Q: The target is a death domain-containing protein from Haloarculaceae, possibly just one domain of it: MDPLTPFDDDLIEQAAAEAGLDAVTLRERLVDHHDHAATTPGIDELVMEWRRFLPYEPLVERTADAYLLAVESSIWTEFGQQLSLSDTELRAIKSVHDAQARRVVDGSNFDGYDAMVLRR

The starting binder is a nanobody, numbered sequentially along its chain: QVQLQESGGGLVQPGGSLRLSCAASGLTDGIYVMSWYRQAPGKERELVATTLNFGGPTQYADSVKGRFTISRDNAKNTVSLQMNSLKPEDTAVYYCNLEHRSGGYEEDYWGQGTQVTVSS

How does it sit on the target?

A: The structures and binding outcomes here all come from computed models, not measurements. The nanobody covers a mostly helical patch. Its CDR2 residues Thr50, Leu52 and Pro57 gather around the target's Phe53, whose backbone forms a hydrogen bond with binder Gln59. Binder Phe54 lies against target His36, Leu46 and Phe79, and Ile31 in CDR1 meets target Pro41, Glu45, Leu46 and Glu49. Salt bridges link binder Arg101 to target Glu49, and framework Arg72 to target Glu78.

Q: Each candidate is compared with its parent, the best design so far. What is the verdict on Ser102Trp/Tyr105Thr in CDR3: tighter, looser or the same?

A: Tighter, by prediction. Binder Ser102 only grazes target Glu45, whereas tryptophan rests against both Glu45 and Pro41. Position 105 has no lasting contact either way. A broad ring covering proline is a plausible source of the gain, though the mutations are not tested separately. Both are carried forward.

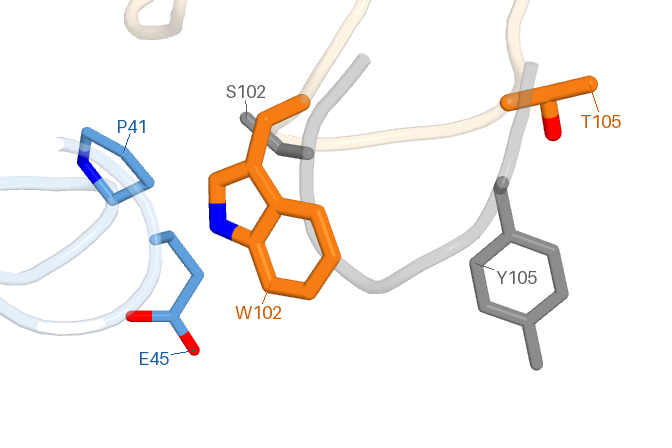
Ser102Trp/Tyr105Thr near target Pro41 and Glu45, with old side chains in gray, new ones in orange and target residues in blue. These views use one predicted model apiece and draw its polar contacts as dashes; the text goes by what most predictions agree on, which may be fewer bonds.

Q: Suppose I claim that Val33Ile, in CDR1, binds about as well as the parent. True or false?

A: False; predicted binding is worse. Both side chains touch target Phe53, but the salt bridge from binder Arg101 to target Glu49 disappears. In this parent, the extra carbon may nudge the binder out of position. Valine stays.

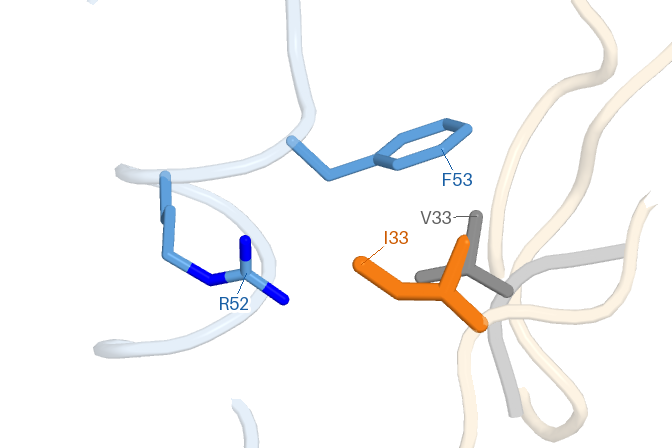
Val33Ile beside target Arg52 and Phe53.

Q: Will the target be held less tightly after Ile31Ser?

A: Yes, much less tightly in the prediction. The parent's Ile31 lies against target Pro41 and Glu49. The candidate has no reliable pose, so its contacts are unknown, but small, polar serine probably cannot replace that nonpolar surface. The mutation is dropped.

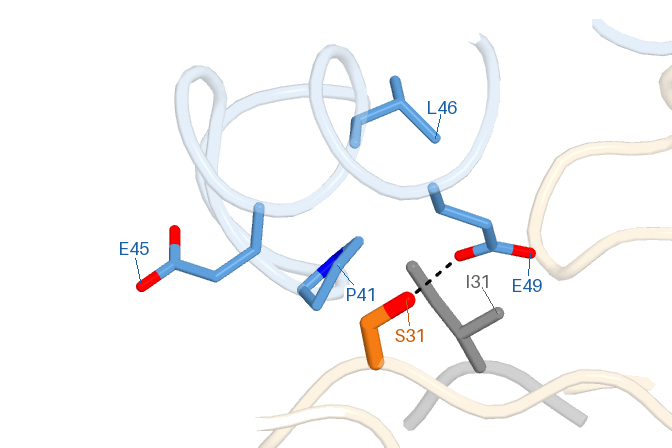
Ile31Ser with target Pro41, Glu45, Leu46 and Glu49.

Q: How would you call Gln59Trp in CDR2: tighter, looser or unchanged?

A: The models say looser. Binder Gln59 hydrogen-bonds to the backbone of target Phe53 and touches that residue and Pro55. Where tryptophan would sit is uncertain, but a rigid ring seems unlikely to reproduce the bond made by a flexible amide. Glutamine remains.

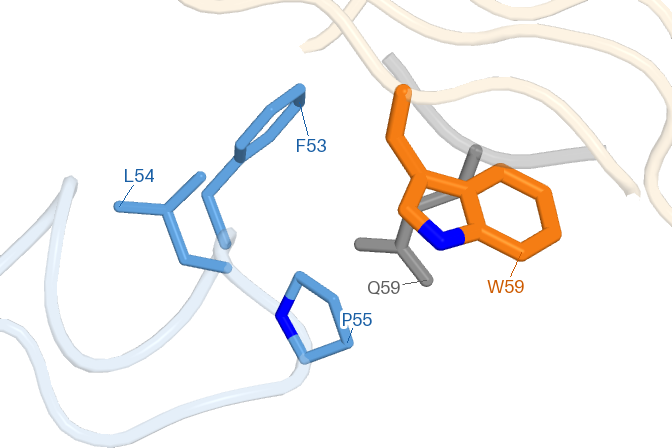
Gln59Trp next to target Phe53, Leu54 and Pro55.

Q: True or false: Leu52Gly and the parent bind about equally?

A: False; the candidate is expected to bind worse. Binder Leu52 presses against target Phe53. Glycine removes that side chain and makes CDR2 more flexible, either of which could matter, though no dependable pose shows which. The parent stands.

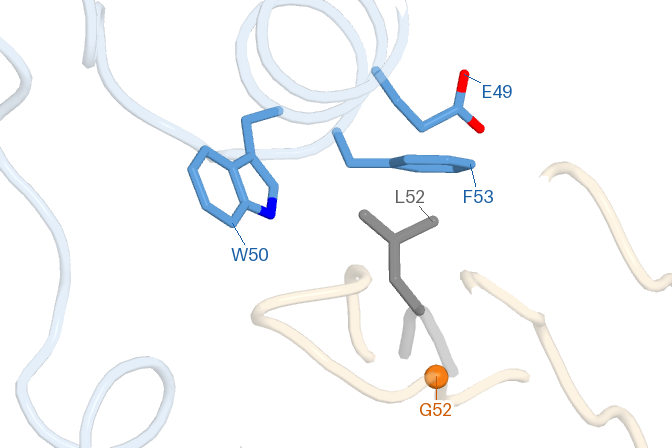
Leu52Gly facing target Glu49, Trp50 and Phe53.

Q: Does Pro57Tyr/Gln59Gly loosen the hold on the target?

A: Yes, the predicted loss is large. Binder Pro57 nestles against target Phe53, Leu54 and Ile75, while Gln59 bonds to the Phe53 backbone. The candidate exchanges a compact ring for a bulky one and deletes the bonding side chain. Its placement is unresolved, and neither mutation can be blamed alone. Neither is kept.

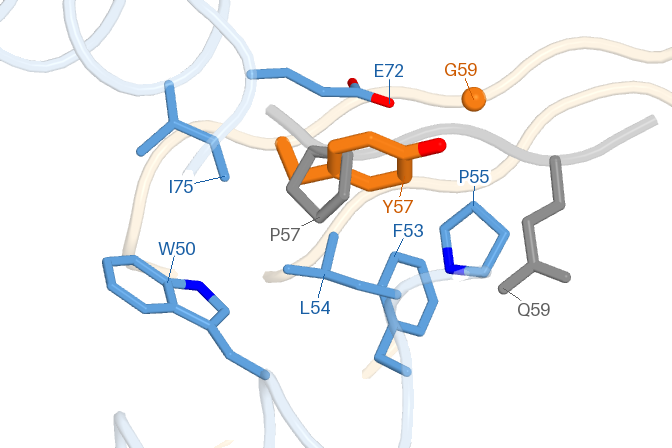
Pro57Tyr/Gln59Gly with target Phe53, Leu54, Pro55 and Ile75.

Q: What is the verdict on the binder's Phe54Tyr, in CDR2?

A: Looser, as modelled. The phenylalanine sits among target His36, Ala37 and Leu46. Tyrosine adds a hydroxyl that may lack room or a hydrogen-bond partner there, although the pose is too uncertain to tell. The parent is unchanged.

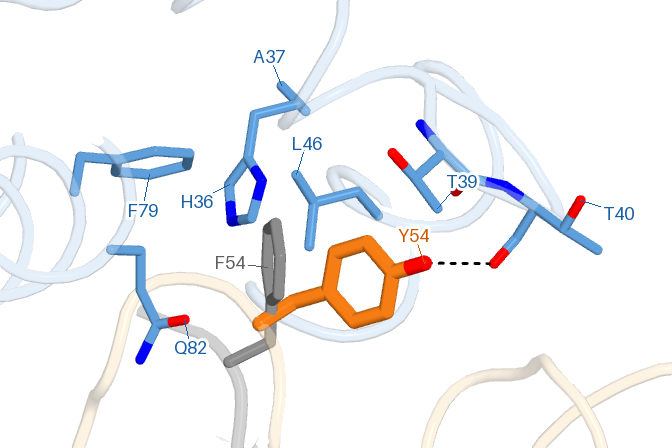
Phe54Tyr among target His36, Ala37, Leu46 and Phe79.

Q: Is it true that Phe54Leu/Arg101Asn binds about like the parent?

A: No, it is predicted to bind far worse. Leucine reshapes the side chain facing target His36, Ala37 and Leu46. Asparagine removes the charge that pairs with target Glu49, though it also ends a possible repulsion from target Arg52. No trustworthy pose emerges, and the pair cannot tell us how leucine alone would fare. Both are discarded.

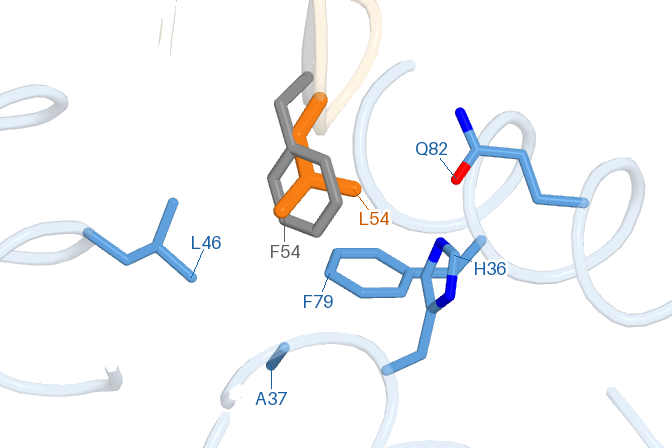
The Phe54Leu mutation near target His36, Ala37, Leu46 and Phe79.

Q: Will binding be weaker with Thr50Phe/Gly56His, both in CDR2?

A: Yes, far weaker by prediction. In the parent, Thr50 touches target Phe53, and the backbone of Gly56 hydrogen-bonds to target Glu78. Putting rings where small residues approach the target could crowd either site, but the models cannot place this candidate with confidence. It is set aside.

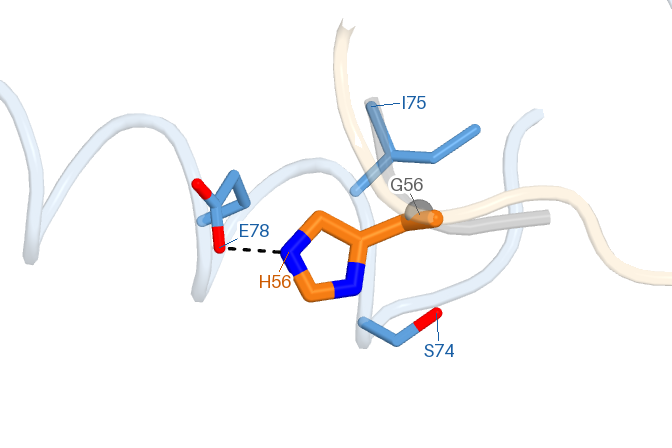
The Gly56His mutation near target Ser74, Ile75 and Glu78.

Q: Tighter, looser or the same for Leu52Tyr?

A: Much looser, according to the models. The binder's leucine contacts target Phe53, and the tyrosine version has no settled pose. Since glycine also does worse, this spot seems to suit a medium-sized nonpolar side chain. Leucine is retained.

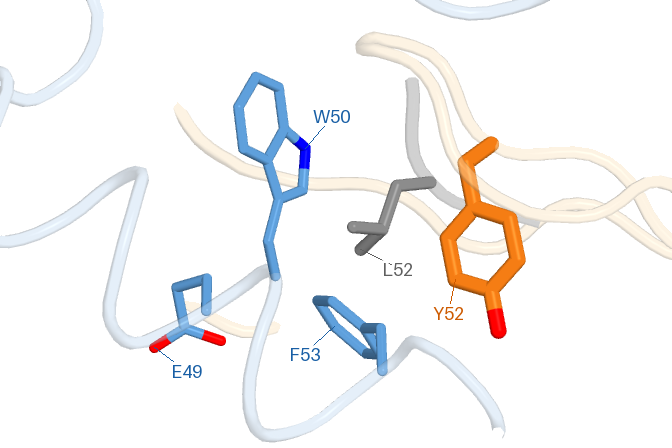
Leu52Tyr beside target Glu49, Trp50 and Phe53.

Q: Suppose I say Phe54Ile leaves binding about where it is. True or false?

A: False; predicted binding is far better. Isoleucine gives up the ring's contacts with target His36 and Ala37, keeps Leu46, and meets target Trp50, to which its backbone also forms a hydrogen bond. Elsewhere, binder Ile31 gains target Glu45, while binder Asp29 leaves target Thr40. The more compact side chain may let CDR2 settle close enough to make the backbone bond. This candidate becomes the parent.

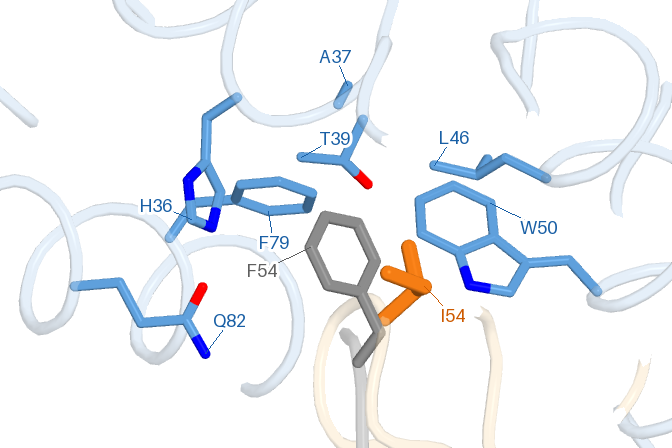
Phe54Ile with target His36, Ala37, Leu46 and Trp50.

Q: Will the target be bound less tightly after Ile31Val?

A: No, about equally tightly in the prediction. Valine keeps target Pro41 and Glu49 but loses Glu45, while binder Ile54 picks up Pro41 and Glu49. Unlike serine, valine preserves a branched nonpolar surface, which appears sufficient. With no clear gain, Ile31 stays.

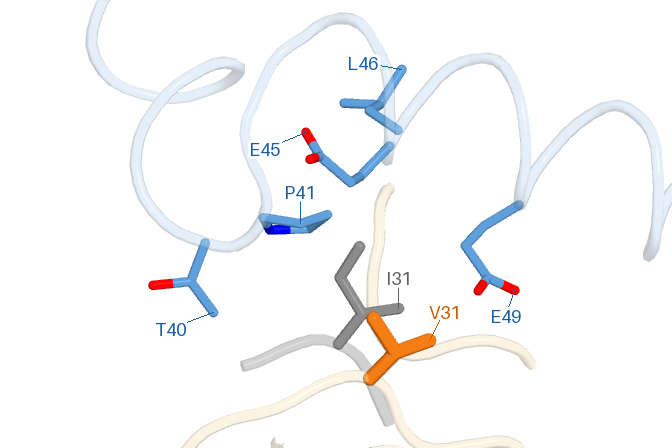
Ile31Val against target Pro41, Glu45 and Glu49.

Q: What is your call on Thr51Phe/Gly55Arg in CDR2?

A: Far looser, as computed. Binder Thr51 only brushes target Phe53, and Gly55 skims target Trp50, Ser74, Ile75, Glu78 and Phe79. Arginine might seem a natural partner for Glu78, but a glycine with so many neighbours may have no room for a side chain. The phenylalanine could equally disturb the loop, and there is no credible pose to decide between them. Neither goes forward.

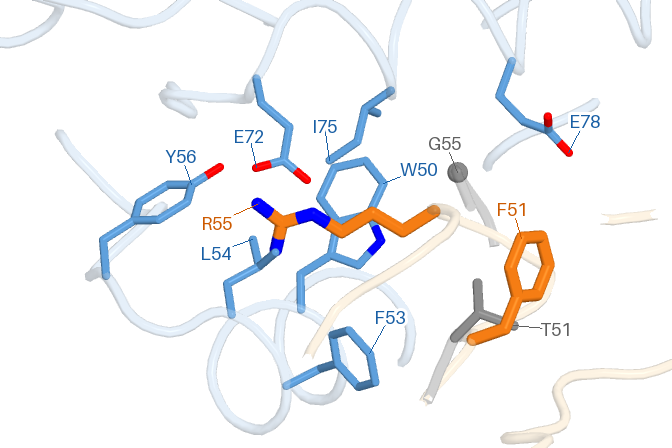
Thr51Phe/Gly55Arg laid onto the parent's pose, with target Trp50, Phe53, Ile75 and Glu78.

Q: True or false: Val33Ile, made in the current parent, binds about equally?

A: False; it is predicted to bind better. Valine here makes only slight contact with target Phe53, and isoleucine rests firmly against it. Binder Ile31 gains target Leu46 and binder Leu52 gains target Trp50, while the side chain of Ile54 loses Trp50. The same mutation hurt earlier, when valine already reached Phe53. Phe54Ile is the only difference between those parents, so it probably opens a gap that the extra carbon fills. Ile33 is carried forward.

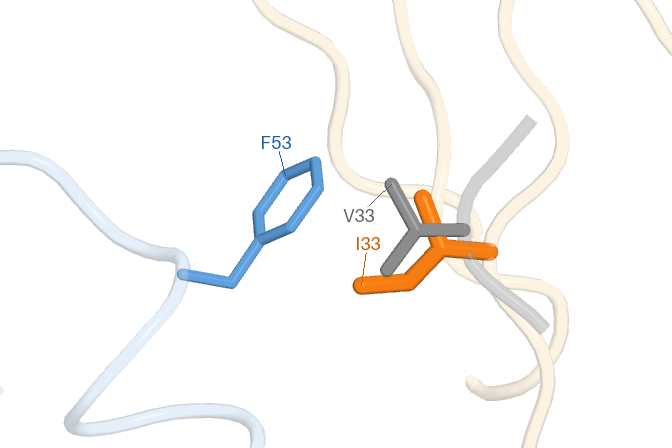
Val33Ile next to target Phe53.

Q: Does Ile31Phe/Arg101Gln weaken binding?

A: Yes, greatly, the models predict. Binder Ile31 fits against target Pro41, Glu45, Leu46 and Glu49, where a ring may be too bulky. Neutral glutamine cannot preserve Arg101's salt bridge to Glu49. Either change could be responsible, and the candidate's pose is undetermined. The parent keeps both residues.

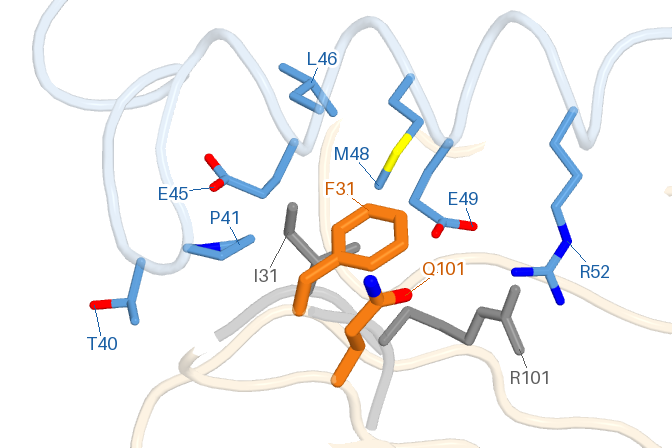
Ile31Phe/Arg101Gln with target Pro41, Glu45, Leu46, Glu49 and Arg52.

Q: And Ile54Pro: tighter, looser or the same?

A: The same, roughly, by prediction. Proline keeps the Leu46 contact and the backbone bond to Trp50, and adds target Ala37, Thr39 and Phe79. New hydrogen bonds join the backbone of binder Gly30 to target Thr39, and binder Asn74 to the backbone of target Gln81, while binder Leu52 loses Trp50. The contacts do not explain why these additions bring no gain, though the tie suggests that the shared features matter most. Ile54 stays.

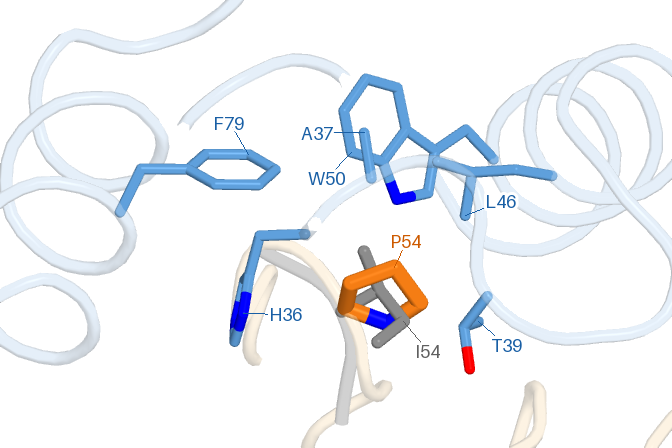
Ile54Pro among target Ala37, Thr39, Leu46, Trp50 and Phe79.

Q: Which design comes out best overall?

A: The one carrying Val33Ile/Phe54Ile/Ser102Trp/Tyr105Thr, which has a confidently modelled interface and is predicted to bind far better than the start. Its sequence is: QVQLQESGGGLVQPGGSLRLSCAASGLTDGIYIMSWYRQAPGKERELVATTLNIGGPTQYADSVKGRFTISRDNAKNTVSLQMNSLKPEDTAVYYCNLEHRWGGTEEDYWGQGTQVTVSS

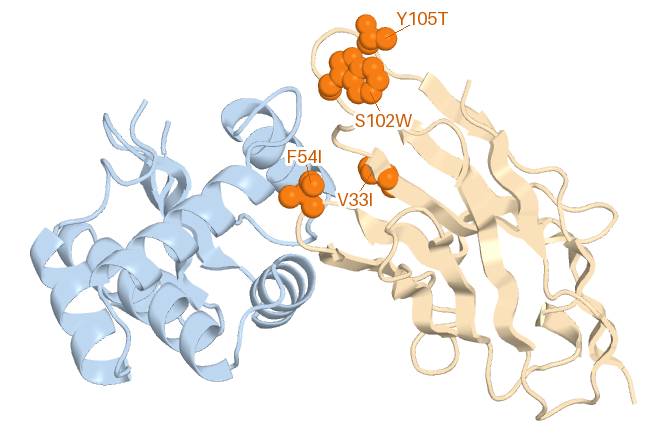
The whole final complex, with the target in pale blue, the binder in pale orange and the side chains that differ from the start as orange spheres.

Q: What does this target want from a binder?

A: The predictions favor closely fitted, modestly sized side chains around target Phe53, supplied by binder Ile33, Thr50, Leu52 and Pro57, with Gln59 bonding to its backbone. Binder position 54 does best with a compact nonpolar residue, isoleucine or proline, touching target Leu46 while its backbone bonds to Trp50. Isoleucine at 33 helps only once position 54 has changed. Position 31 suits isoleucine or valine against target Pro41 and Glu49, and tryptophan at 102 is accommodated beside Pro41. The best design also retains the salt bridges from Arg101 to target Glu49 and from Arg72 to target Glu78.

The models argue against stripping nonpolar bulk from binder positions 31 or 52, and against aromatic rings at 52, 54 or 59. Candidates that replace Arg101, or enlarge Thr50, Thr51, Gly55, Gly56 or Pro57, also fare badly, but each carries a second mutation, so those warnings are less certain.